Substitutions in a minibinder against a Bacillales DNA-binding protein

The target was a DNA-binding protein from Bacillales, or possibly one domain of it: MEYEVVYMKADYEPWWMFEDWEKMVQVRKHFETAEEAKGYLGELKNEFSAKYNYAEERNDCFFAYWSDCERMFCEGCDEDLQIFHGIISLVNGKPASITLINNSNI

The starting minibinder was: SREEARLRERIDELFSALVEAAREQPEFSPEDVAAVIRLLRDVLDSVRGDPDLSARDIRGAKRIMLRRFKAAGFEVDPRLEAAFRGR

Computed backbone of the complex, before any changes:
């Protein structure tokens, strides 16, 4: 089993996983065990919860954090786009919950 | 649900309208148009590939399609944008 936790920064939520999502990745870490991956995921979620005003989760493997004021002007769009700090947990390269694999310490 | 099915039809209509609009813009090369169609199809396939997507997700897809079309430099008719924005 190969476990990964990915941090991506994009103008869309992580659960979309558009073809360009890997270009938006800021940090990608590999783990041999679910426990190590859970630990890192927990650290990121704690950090982002403290840094950003809003959060949303999907399928226990996609986590989005943002604040209204963090936007990026898109000249082509002629508007400011919301920036999302996204976390994805992956098992064997596919989005999957890592908290359901073993008894986890939250 | 019946509401989600209606919204999916609206996303399909938006995709078709944006593809047609891209093809009608004479300053863009066929490669530019093909690239935009690929970006828009990526969003459409995400909606079609997940039968559990909510109405909010489908509206999110419409927002993203319009944004990506505009970001590529293509013009969006204000009436088209208003028709698909959020509702």

All structures and binding outcomes here were predicted by a model, and none was measured experimentally.

The first variant, D42W+R67M, scored far below the starting design. The binder's Asp42, in helix 2, had rested against target Phe18 and Glu19 and hydrogen-bonded to the Glu19 backbone. Its Arg67, in helix 3, had formed a salt bridge with target Asp11 and touched Leu81. Both charges were removed and the model could not place the variant reliably, so neither substitution could be blamed alone.

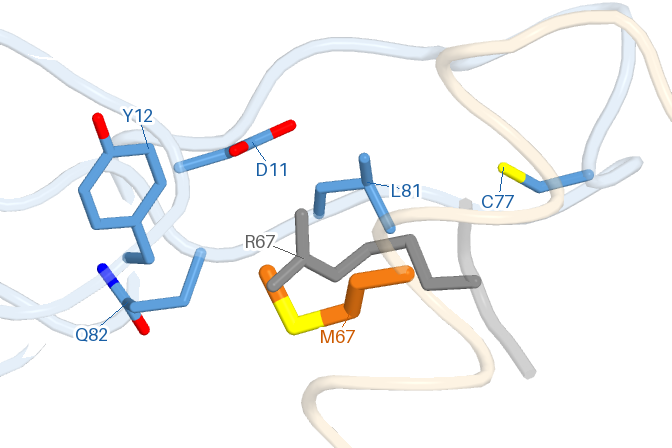
R67M laid onto the starting pose, with the old side chain gray, the new one orange and target residues, including Asp11 and Leu81, blue. Only one of the repeated predictions is pictured each time, with dashes for its possible hydrogen bonds; the discussion ignores those that don't recur across predictions.

A61L+R68H was predicted to weaken binding greatly. In the binder's helix 3, Ala61 had sat against target Trp16, while Arg68 had lain against target Phe18 and paired with Asp20. No dependable complex emerged. Leucine may have crowded the tryptophan, or the shorter, mostly neutral histidine may have lost the salt bridge.

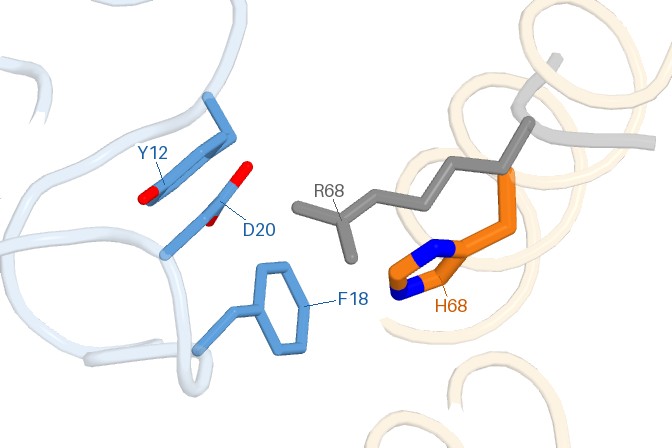
R68H overlaid on the starting pose, near target Tyr12, Phe18 and Asp20.

The calculation strongly disfavored I64F. The binder's Ile64, in helix 3, had touched both Trp16 and Phe18 of the target, and with phenylalanine the binding mode became uncertain. Both side chains are hydrophobic, which suggests that size or shape was the difficulty.

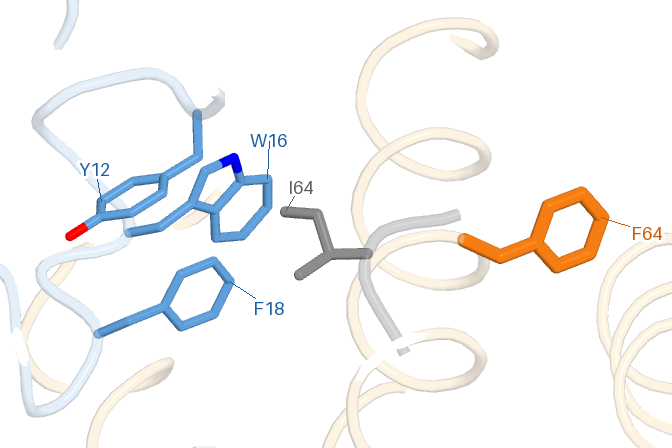
I64F with target Tyr12, Trp16 and Phe18.

R56A+R68L was much less likely to bind, by the model. In helix 3, binder Arg56 had only grazed target Glu56, whereas Arg68 had engaged target Phe18 and Asp20. Leucine can cover an aromatic ring but cannot pair with a carboxylate. That loss was a plausible cause, though two substitutions and an uncertain complex left it unproven.

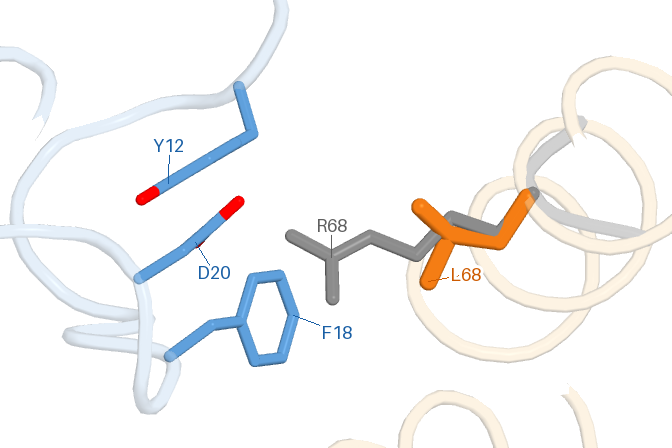
R68L on the starting pose, beside target Tyr12, Phe18 and Asp20.

D57E was expected to reduce affinity sharply. Asp57, in the binder's helix 3, had formed a salt bridge with target Arg58, and the variant found no reliable placement. Glutamate keeps the charge and adds one methylene, so this pairing may depend on reach and geometry as well as charge.

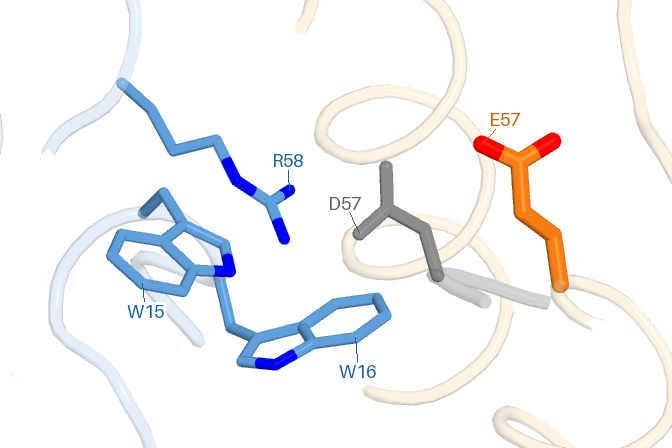
D57E superimposed on the starting pose, with target Trp15, Trp16 and Arg58.

With D42V, the design scored far below the start and could not be docked with confidence. Valine removed a negative charge close to target Glu19, but its side chain cannot hydrogen-bond to that residue's backbone as aspartate can. The bond may have been worth more than relief from the repulsion.

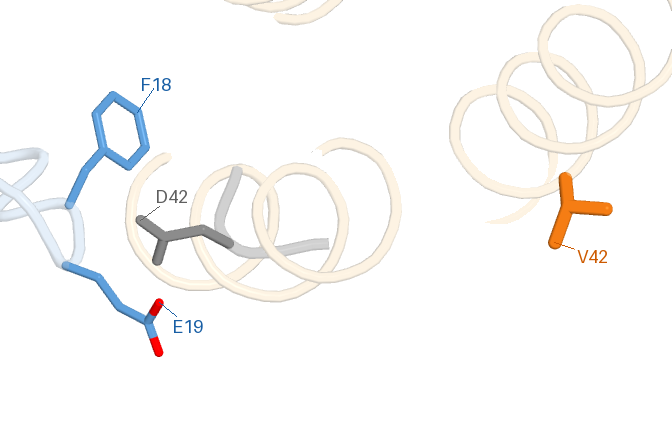
D42V on the starting pose, next to target Phe18 and Glu19.

D42Y was heavily disfavored by the calculation. Tyrosine could in principle stack against target Phe18 and offer a hydroxyl to Glu19, but no convincing arrangement appeared. Its hydroxyl lies much farther from the helix than aspartate's carboxylate, probably too far to reproduce the backbone bond.

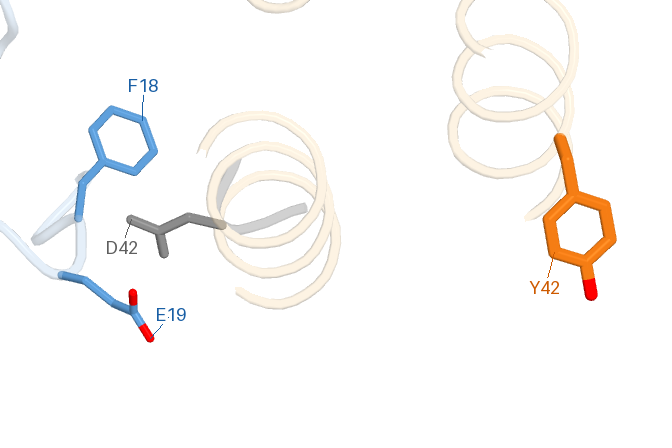
D42Y overlaid on the starting pose, with target Phe18 and Glu19.

R38E+A61R made binding far less likely, by the model. Binder Arg38, in helix 2, had brushed target Glu19, and binder Ala61 had met target Trp16. Glutamate may have been repelled by Glu19, and arginine may have been too large for alanine's place. Without a trustworthy complex, the two effects could not be separated.

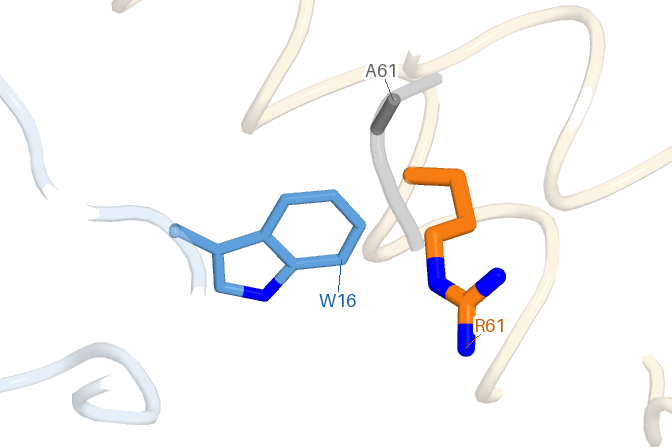
A61R beside target Trp16.

For V43W, the prediction was much weaker binding. Val43, in the binder's helix 2, had made a nonpolar contact with target Phe18, and the variant had no well-defined position on the target. The bulky indole probably did not fit the space that valine had filled.

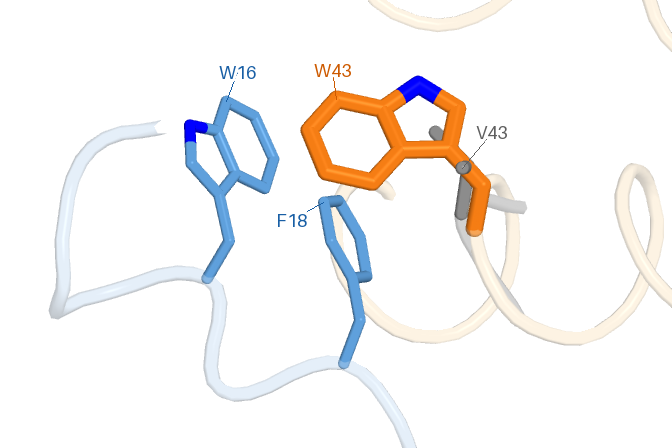
V43W on the starting pose, near target Trp16 and Phe18.

D42R+V43W scored far below the starting design, which remained the current lead. Both original binder residues had touched target Phe18. Arginine offered a charge complementary to target Glu19, but the placement stayed uncertain. Since V43W had been strongly disfavored alone, this showed only that arginine did not rescue it.

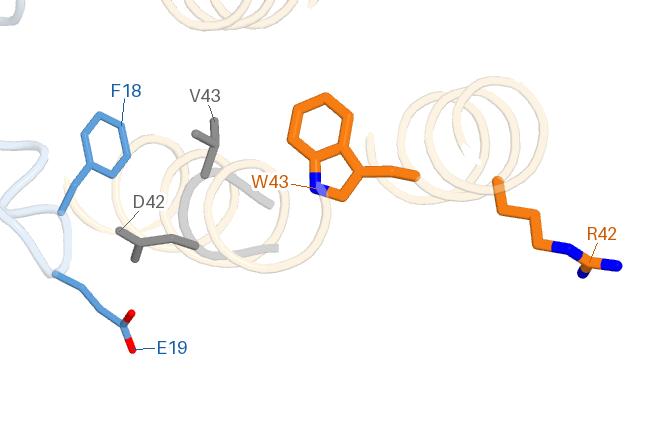
D42R+V43W laid onto the starting pose, with target Phe18 and Glu19.

R68K was predicted to weaken binding severely. Lysine preserved the positive charge, yet the model gave no reliable complex. Arginine's longer reach and flat guanidinium group may be what let it lie against target Phe18 while also bridging to Asp20.

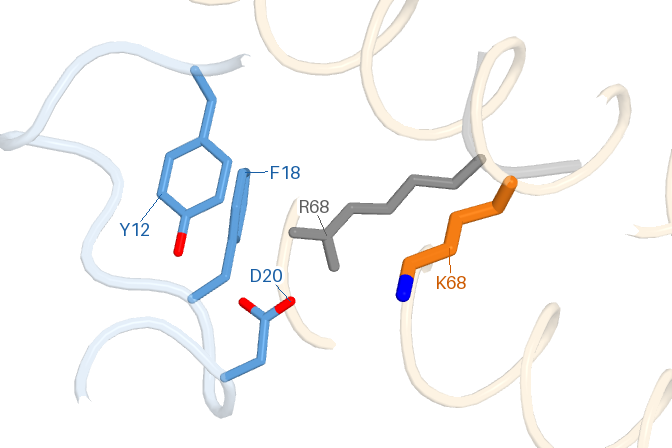
R68K superimposed on the starting pose, near target Tyr12, Phe18 and Asp20.

S16N+S46T was expected to enhance affinity and became the current lead. In helix 2, binder Ser46 had touched only target Trp16, while threonine, with its extra methyl group, reached Phe18 too. Binder Leu53 also gained contact with target Trp16, and binder Arg67 with target Glu79. Position 16 of the binder, in helix 1, had no lasting target contact before or after. Threonine was therefore the likelier contributor, although neither substitution was tested alone.

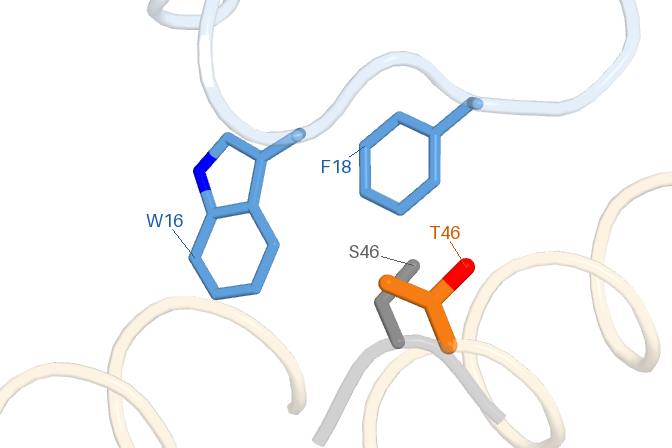
S46T with target Trp16 and Phe18.

Added to that lead, D12E was favored by the calculation and carried forward. Neither aspartate nor glutamate at this helix 1 position contacted the target consistently, although binder Arg67 gained a contact with target Cys77. Glutamate's greater helix propensity may have helped, but the contacts gave no direct explanation.

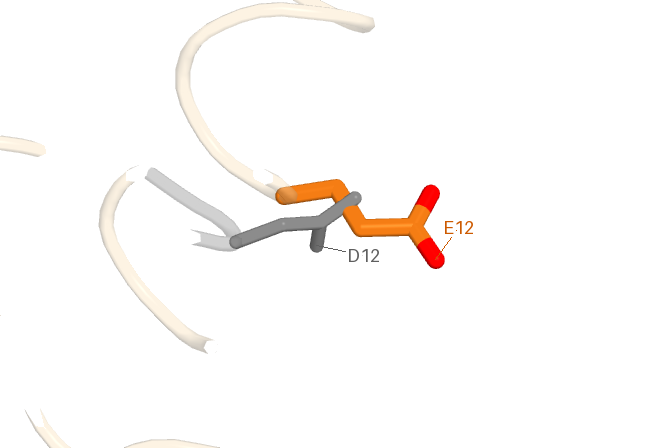
D12E, with no target residue close enough to be drawn.

V43I scored far below the current lead. Isoleucine still touched target Phe18, as valine had, while binder Arg67 lost its contact with target Cys77. These small differences hardly accounted for so large a drop. Taken with V43W, the result suggested that position 43 had little room for anything larger than valine.

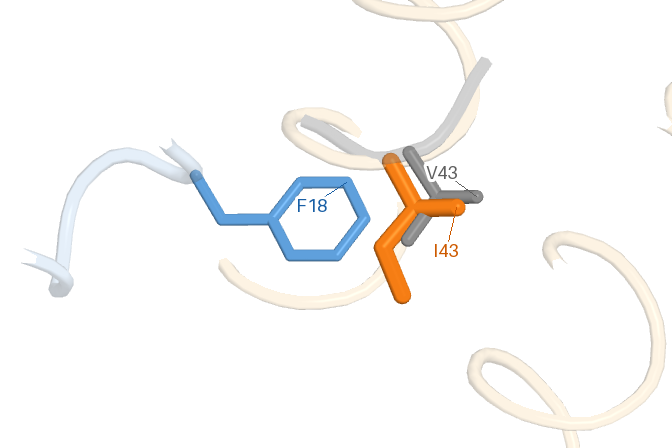
V43I beside target Phe18.

D50N left predicted binding about the same and was not kept. This binder loop residue made no persistent target contact in either form, so its charge seemed unimportant. Binder Arg67 lost a hydrogen bond to the backbone of target Asp11, at no evident cost.

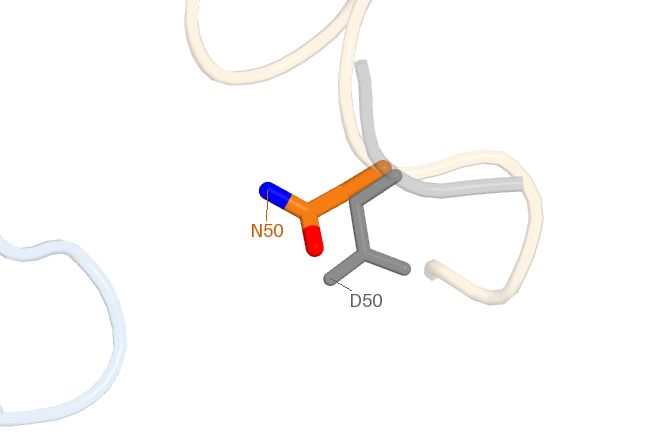
D50N, with no target residue near enough to show.

L53F was predicted to strengthen binding, and this variant took over as the current lead. Leucine in this binder loop had already rested against target Trp16, and phenylalanine kept that partner, perhaps fitting the indole better with its flat ring. The contact between binder Arg67 and target Cys77 disappeared here too, which argued against its loss explaining the V43I result.

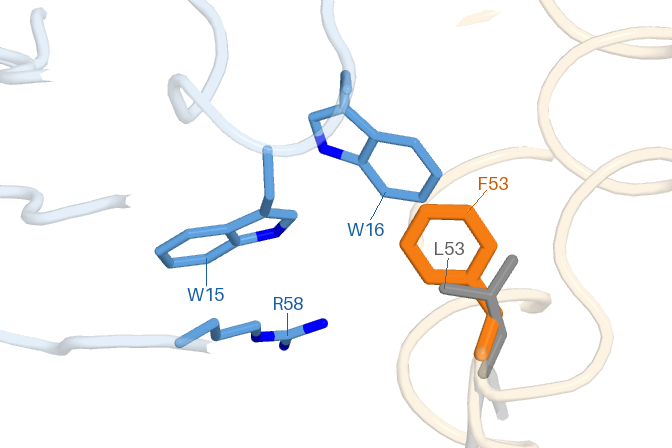
L53F with target Trp15, Trp16 and Arg58.

By the model, D42I+A61F was far less likely to bind than the current lead, and its placement was unresolved. Isoleucine could not supply aspartate's hydrogen bond to the backbone of target Glu19, and phenylalanine put a large ring where alanine had met target Trp16. Either could have been responsible, and both resembled substitutions in earlier disfavored variants.

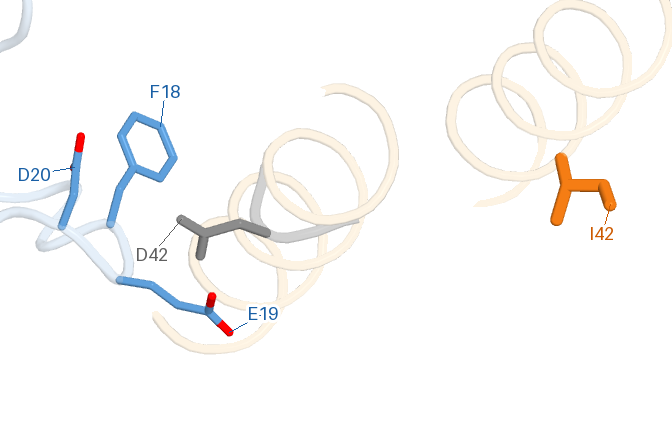
D42I laid onto the preceding lead's pose, near target Phe18, Glu19 and Asp20.

R38G scored about level with the current lead and was not adopted. In that lead, binder Arg38 formed a salt bridge with target Glu19. Glycine made no stable target contact, while binder Arg67 regained its contact with target Cys77. The salt bridge apparently contributed little, or its loss was offset.

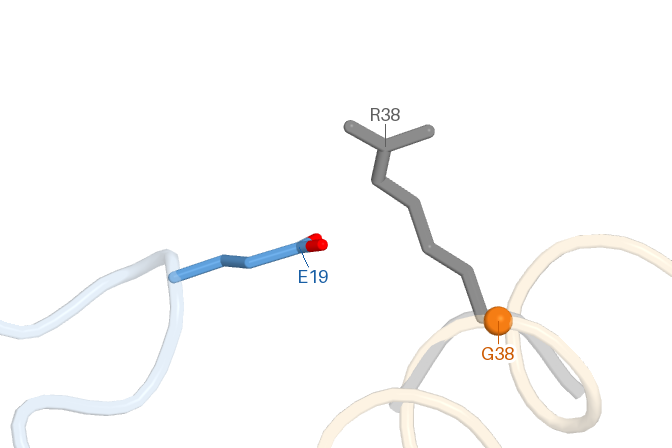
R38G beside target Glu19.

The best design carried D12E+S16N+S46T+L53F and scored far above the start, with a confidently predicted interface: SREEARLRERIEELFNALVEAAREQPEFSPEDVAAVIRLLRDVLDTVRGDPDFSARDIRGAKRIMLRRFKAAGFEVDPRLEAAFRGR

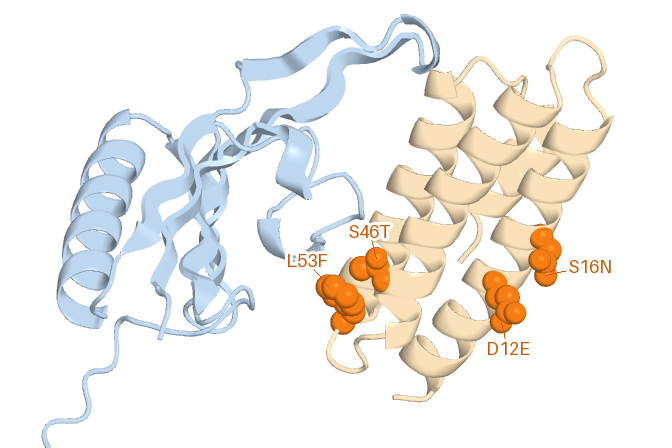
The final complex, with the target pale blue, the binder pale orange and the side chains that differ from the start as orange spheres.

The predictions favored a binder that covered target Trp16 and Phe18 with closely fitted side chains. Binder Thr46 and Ile64 touched both rings, Phe53 and Ala61 met Trp16, and Val43 met Phe18. An aromatic ring was favored at loop position 53, whereas extra bulk was disfavored at helical positions 43 and 64. Alanine appeared the safest choice at 61, although larger residues there were tried only alongside other substitutions. Away from the interface, Glu12 was favored for unclear reasons, and Asn16 was never separated from Thr46.

Around that nonpolar center, the calculation preferred specific polar residues on the binder: Asp42 for the backbone of target Glu19, Asp57 for target Arg58, and Arg68 for target Phe18 and Asp20. Binder Arg67 contacted target Asp11 and Leu81, and binder Lys70 touched target Cys77, but neither was tested alone, while Arg38 appeared dispensable. The predictions argued against replacing Asp42 with a hydrophobic or aromatic residue, and against assuming that conservative substitutions are safe at this interface, since D57E, R68K and V43I were each strongly disfavored.